A nanobody against a Bifidobacterium nucleotidyltransferase family protein

The target is a nucleotidyltransferase family protein from Bifidobacterium, and the sequence shown may be one domain of it. Residues are numbered sequentially along each chain.

Target sequence: MKALDVISRVAMPQQIAEIARPIALQHHVNELYLFGSMARGEGHTDSDIDFIYQFDDTANPMIDEWALRDDLVSTFGREIDLVKNDTLPLNCRTDWLKCSV

Starting nanobody, the first reference: QVQLQESGGGLVQAGDSLRLSCAASGRIFSINDGGWFRQAPGKEREFVAASDYTGQYADSVKGRFTISRNNAKNTVYLQMNSLKPEDTAVYYCVAEILIELEELGRYYSRAYWGQGTQVTVSS

The structures and binding effects described here all come from computation; none has been measured.

The first trial makes the change I99F in CDR3, the nanobody's longest binding loop. The modelled interface deteriorates. In the reference, Ile99 has no steady contact with the target, so there is little for a larger side chain to build on. With Phe99 the model no longer settles on a confident placement, and no new contacts can be read from it. The added aromatic bulk may be hard to accommodate in this part of the loop. Ile99 stays.

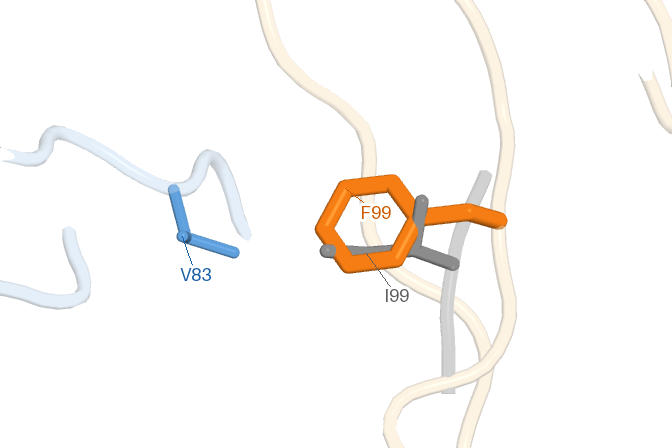
The I99F change, with the old side chain in gray, the new one in orange and the target's Val83 in blue. Here and below, any dashes link polar atoms that lie close in one sampled model; some don't hold up in repeat predictions, and the text doesn't count them.

The second trial, L98F, alters the neighbouring CDR3 position. Predicted binding is essentially unchanged. Leu98 makes no steady contact in the reference, whereas Phe98 lies against the target's Asp86, Thr87 and Leu88. The pose shifts as this happens, and the binder's Glu103 loses its contact with the target's Phe35. A plausible reading is that the new aromatic contact is offset by what the shift disturbs. The reference keeps Leu98.

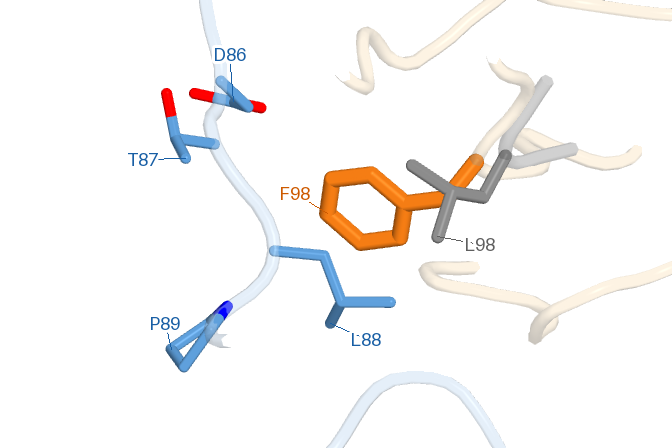
The L98F change beside the target's Asp86, Thr87, Leu88 and Pro89.

Next comes A111Y, near the end of CDR3. Predicted binding becomes far stronger. Ala111 only grazes the target's Glu65 and Arg69, because its side chain is a single methyl group. Tyr111 reaches further and rests against Met62 and Glu65 of the target. The likely benefit is size together with an aromatic face, which can cover the flexible, greasy side chain of a methionine. Tyr111 is carried forward into the new reference.

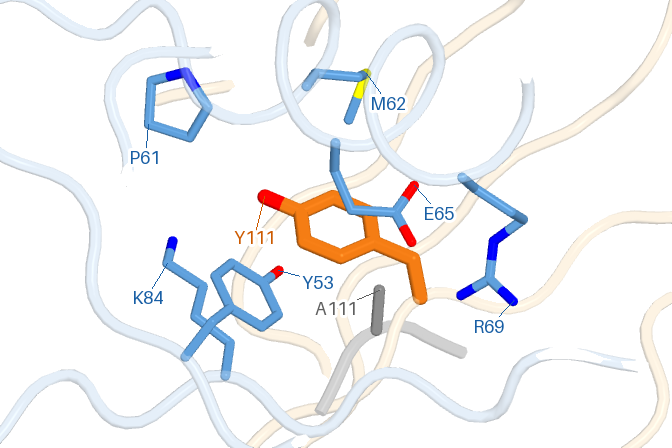
The A111Y change among the target's Tyr53, Pro61, Met62, Glu65, Arg69 and Lys84.

With Tyr111 in place, the fourth trial tests R110Q, one position earlier in CDR3. The predicted effect is negative. Arg110 forms a salt bridge with the target's Asp81, pairing positive with negative charge. Gln110 is polar but uncharged: its side chain hydrogen-bonds to the backbone of the target's Leu82 and touches Val83, but the salt bridge is gone. The new hydrogen bond probably does not repay the lost charge pairing. Arg110 remains.

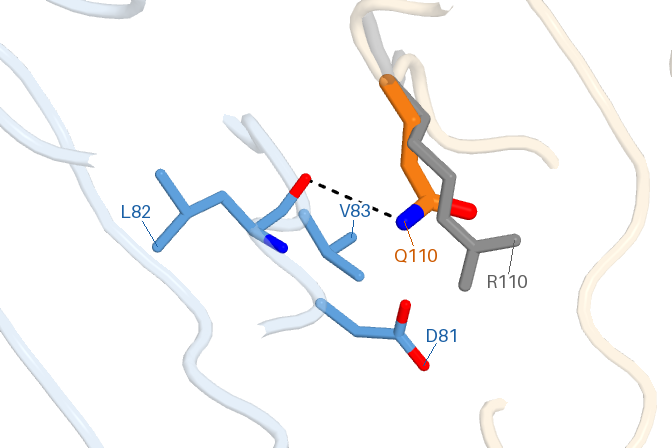
The R110Q change near the target's Asp81, Leu82 and Val83.

The fifth trial makes the change S109L, also in CDR3. The modelled interface deteriorates badly. In the reference, the backbone of Ser109 hydrogen-bonds to the backbone of the target's Lys84, so the residue's main contribution does not depend on its side chain. With Leu109 there is no longer a trustworthy placement, and the fate of that pairing cannot be judged. One possible reason is that a bulky greasy side chain is poorly suited to a spot beside charged Lys84 and Asp86. Ser109 is retained.

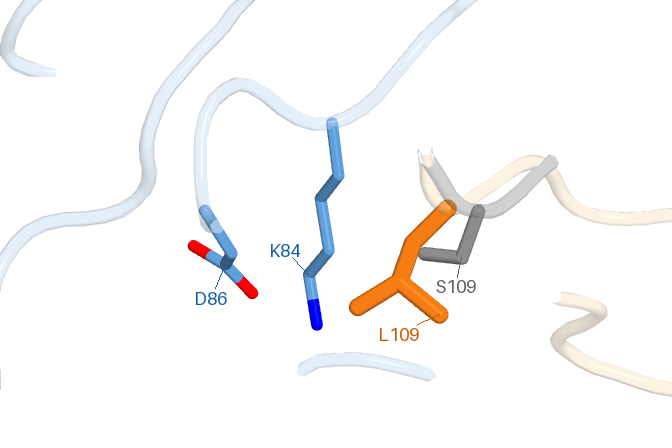
The S109L change beside the target's Lys84 and Asp86.

Position 111 is then revisited with Y111D. Predicted binding is far weaker. Tyr111 covers the target's Met62 and Glu65 in the reference, while Asp111 leaves the model without a confident pose. Aspartate is small, lacks an aromatic ring and carries the same negative charge as Glu65, so it is a doubtful replacement on each count. The reference continues with Tyr111.

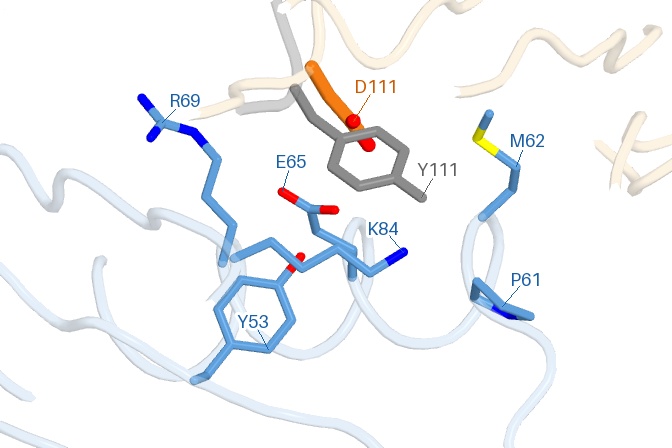
The Y111D change among the target's Tyr53, Pro61, Met62, Glu65, Arg69 and Lys84.

The seventh trial moves to CDR2 with A50L. The predicted effect is strongly negative, even though Leu50 still touches the target's Met62, as Ala50 does. Elsewhere, Tyr111 gains contact with Lys84 and the binder's Trp113 gains a hydrogen bond to Glu65, but Phe37 loses Trp66 and Tyr108 loses Asn85. The larger side chain may be crowding a closely fitted area and disturbing its neighbours. Ala50 stays in the reference.

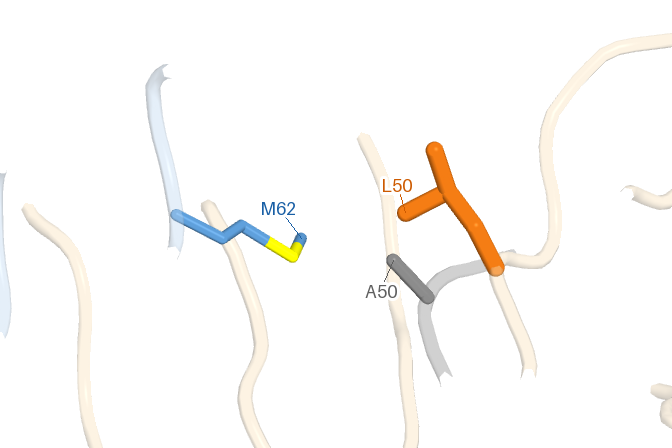
The A50L change against the target's Met62.

Another change at position 110 follows: R110E. The modelled interface again deteriorates, this time by a large margin. The salt bridge between Arg110 and the target's Asp81 disappears; Glu110 keeps only contact with Val83. Two other CDR3 contacts also go, Leu101 with Val83 and Leu104 with Trp96. Glutamate reverses the charge, so a favourable pairing with Asp81 likely gives way to repulsion. That fits with the neutral glutamine tried earlier being less harmful. Arg110 is kept.

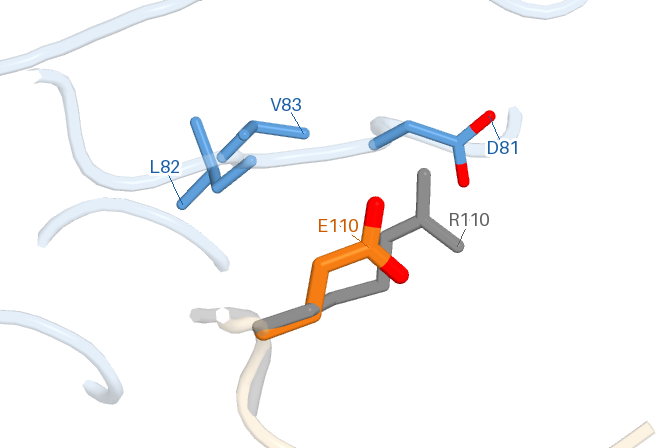
The R110E change near the target's Asp81, Leu82 and Val83.

Trial nine, S109V, puts a smaller greasy residue where leucine was tested. Predicted binding is weaker, though not as drastically as with leucine. Here the backbone pairing with the target's Lys84 survives, Val109 adds side-chain contact with that same lysine, and Tyr111 gains a hydrogen bond to it. On paper these are gains, so the contacts do not explain the decline. Ser109 remains in the reference.

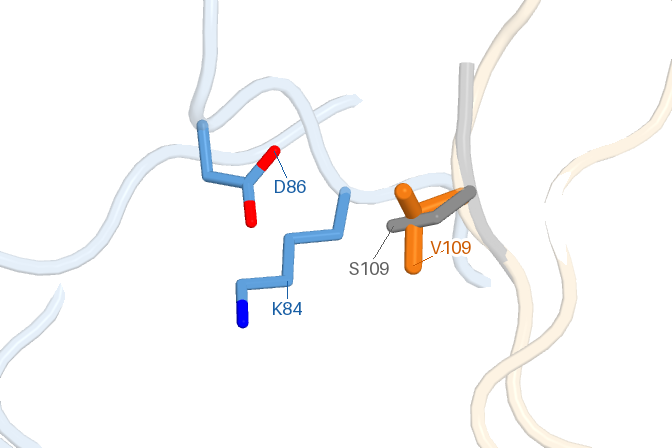
The S109V change beside the target's Lys84 and Asp86.

The tenth trial, L104P, introduces a proline into CDR3. The predicted effect is close to neutral. Leu104 rests on the target's Trp96, and Pro104 has no steady contact. Around it, Leu98 gains contact with Thr87, while Leu101 loses Val83 and Tyr108 loses Asn85. More contacts vanish than appear, yet the prediction hardly moves, which suggests that these greasy contacts at the edge of the loop contribute modestly. With no clear gain, Leu104 is kept.

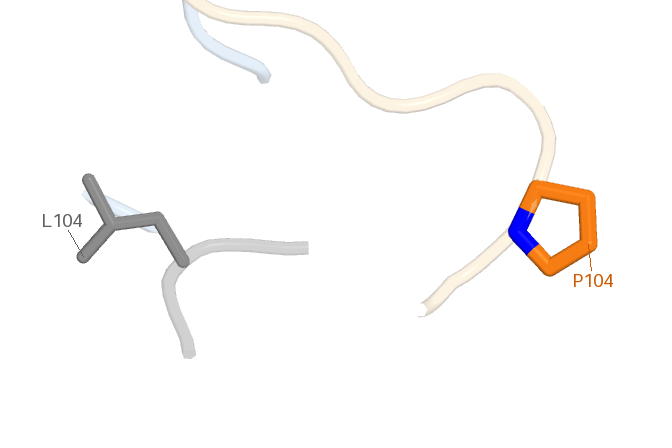
The L104P change, with the old binder laid onto the new pose and no target residue close enough to be drawn.

In trial eleven, Y111I places a greasy but non-aromatic side chain at position 111. Predicted binding is far weaker. The contacts of Tyr111 with the target's Met62 and Glu65 cannot be recovered from the model, which finds no reliable placement for Ile111. Isoleucine has no charge to clash with Glu65, so charge alone cannot account for the losses at this position. The aromatic ring of tyrosine, and its reach, are the more likely assets. Tyr111 stays.

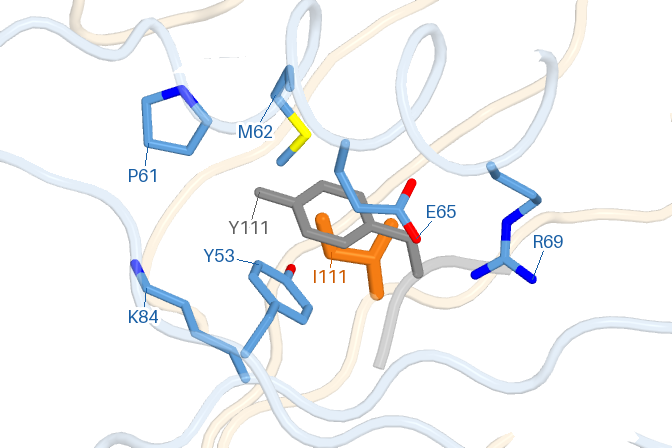
The Y111I change among the target's Tyr53, Pro61, Met62, Glu65, Arg69 and Lys84.

S109F, the twelfth trial, tests an aromatic residue at position 109. The modelled interface deteriorates. Phe109 preserves the backbone pairing with the target's Lys84 and lays its side chain against that lysine. Meanwhile Tyr108 exchanges Asn85 for Leu88, and the binder's Glu103 comes close to the target's Asp50, which has the same charge. That unfavourable proximity and the shifted tyrosine may outweigh the added contact. The reference holds on to Ser109.

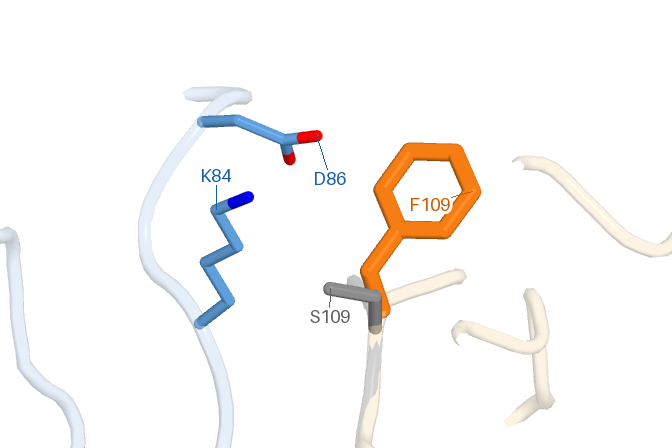
The S109F change beside the target's Lys84 and Asp86.

The thirteenth trial, S109R, offers a positive charge instead. Predicted binding is weaker here too. Arg109 keeps the backbone pairing with Lys84, touches both Lys84 and Asp86, and forms a salt bridge with Asp86. The binder's Glu96 also no longer sits close to the like-charged Asp86. All this looks favourable, and the contacts give no clear reason for the loss, though placing arginine against a lysine of the same charge may carry a cost. Ser109 is unchanged.

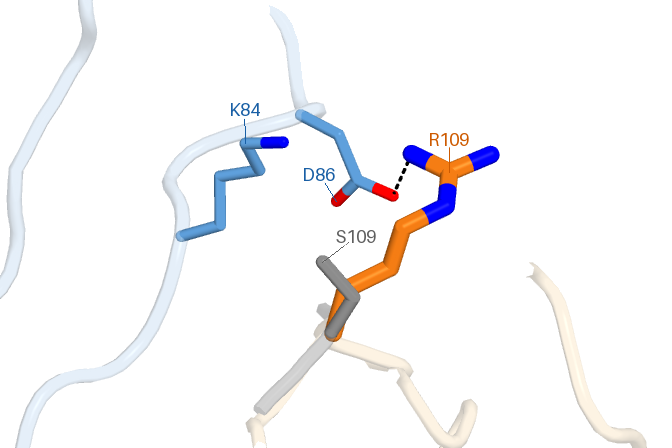
The S109R change beside the target's Lys84 and Asp86.

Trial fourteen makes the change Y108K in CDR3. The predicted effect is negative. Tyr108 lies across the target's Ile52, Val83 and Asn85. Lys108 still touches Val83, hydrogen-bonds to Asn85 and gains a salt bridge with Asp86, but its contact with Ile52 is lost. The broad aromatic side chain probably suits this partly greasy surface better than a slender charged one, even one that finds a partner. Tyr108 is retained.

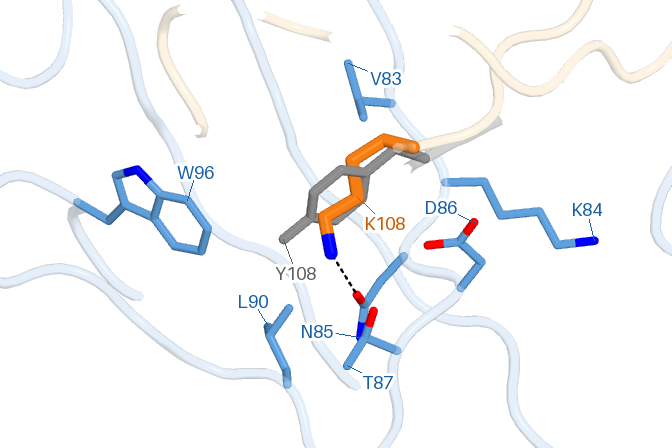
The Y108K change among the target's Val83, Lys84, Asn85, Asp86, Thr87, Leu90 and Trp96.

The fifteenth trial returns to CDR2 with Q56N, which shortens the side chain while keeping its amide group. Predicted binding stays about level. Gln56 hydrogen-bonds to the target's Asn60; Asn56 makes no steady contact, perhaps because it is too short to reach. That the loss costs so little suggests a minor role for this hydrogen bond. Gln56 remains in the reference.

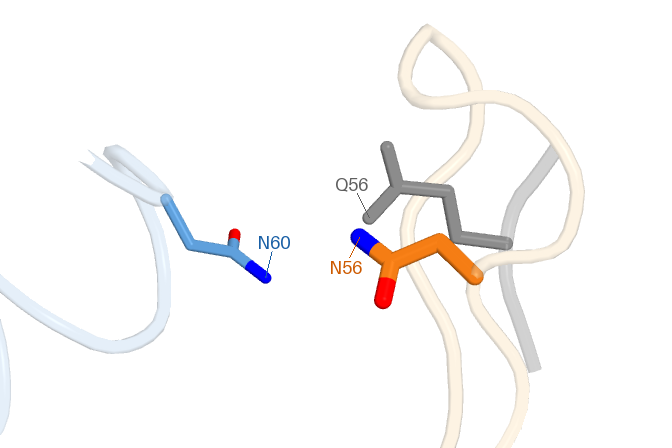
The Q56N change near the target's Asn60.

Trial sixteen, G35F, puts a large aromatic residue in CDR1. The modelled interface deteriorates severely. Gly35 has no side chain beyond a hydrogen and only just meets the target's Met62. With Phe35 on the binder, the model loses its confident pose altogether. The simplest inference is that there is no room for such bulk at this point. Gly35 is kept.

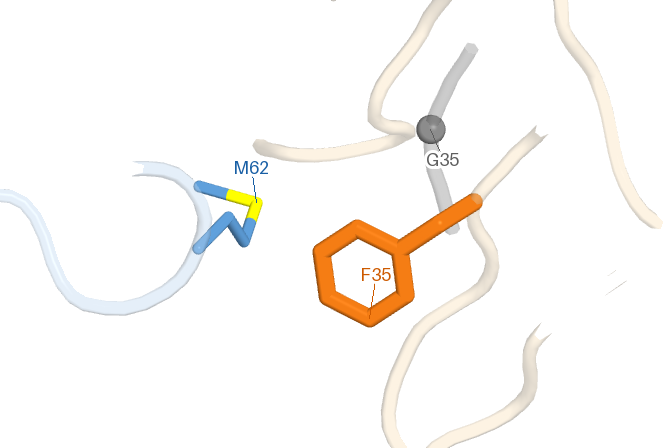
The G35F change facing the target's Met62.

The seventeenth trial, R106G, removes a long charged side chain from CDR3. Predicted binding becomes stronger. Arg106 lies at the margin of the interface, making only slight contact with the target's Asn85 and Leu88, and Gly106 makes no steady contact at all. Elsewhere, Tyr111 gains a hydrogen bond to Lys84. Losing a marginal arginine may cost little, and the added flexibility of glycine may help the loop settle, but the contacts only partly explain the gain. Gly106 joins Tyr111 in the reference.

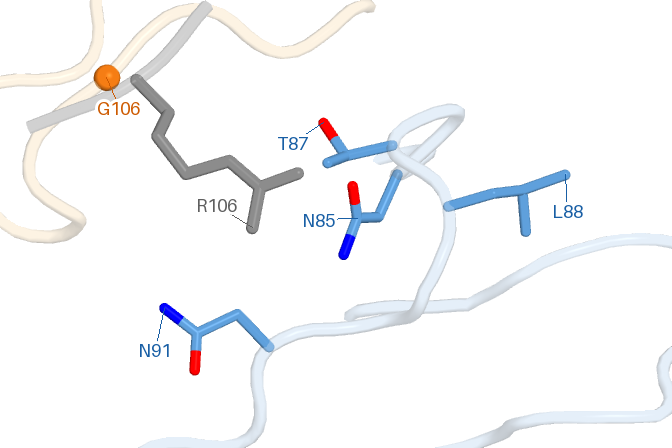
The R106G change near the target's Asn85, Thr87, Leu88 and Asn91.

The best design overall therefore carries A111Y/R106G, and its predicted binding is far stronger than that of the starting nanobody.

Final nanobody sequence: QVQLQESGGGLVQAGDSLRLSCAASGRIFSINDGGWFRQAPGKEREFVAASDYTGQYADSVKGRFTISRNNAKNTVYLQMNSLKPEDTAVYYCVAEILIELEELGGYYSRYYWGQGTQVTVSS

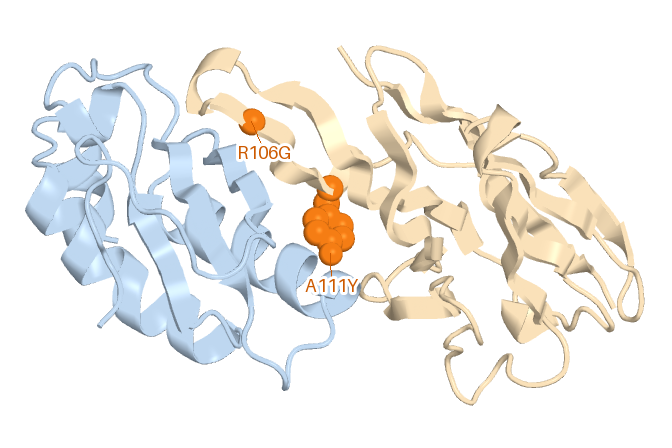
The whole final complex, with the target in pale blue, the binder in pale orange and the side chains that differ from the start as orange spheres.

What this target wants, according to the predictions, is a CDR3 that combines aromatic cover with well-placed charge. Position 111 matters most among those tested: it favours tyrosine, which lies against the target's Pro61, Met62 and Glu65 and hydrogen-bonds to Lys84 in the final model. Alanine is too small there, and neither aspartate nor isoleucine substitutes for it. Position 110 calls for a positive charge to pair with Asp81; a neutral side chain is worse, and a negative one worse still. Position 108 favours tyrosine over lysine, despite the salt bridge that lysine gains.

Position 109 is best left as serine. Its backbone pairs with that of Lys84, and greasy, aromatic and positively charged replacements all lower the prediction, even where that pairing survives. Extra contacts at a position are therefore no guarantee of a better interface.

Bulk is best avoided at positions 35 and 50, where glycine and alanine sit near Met62, and phenylalanine is also unfavourable at position 99. Positions 56, 98 and 104 tolerate the single changes tried, so they appear less critical. At position 106 glycine is preferred to arginine, for reasons the contacts leave partly open.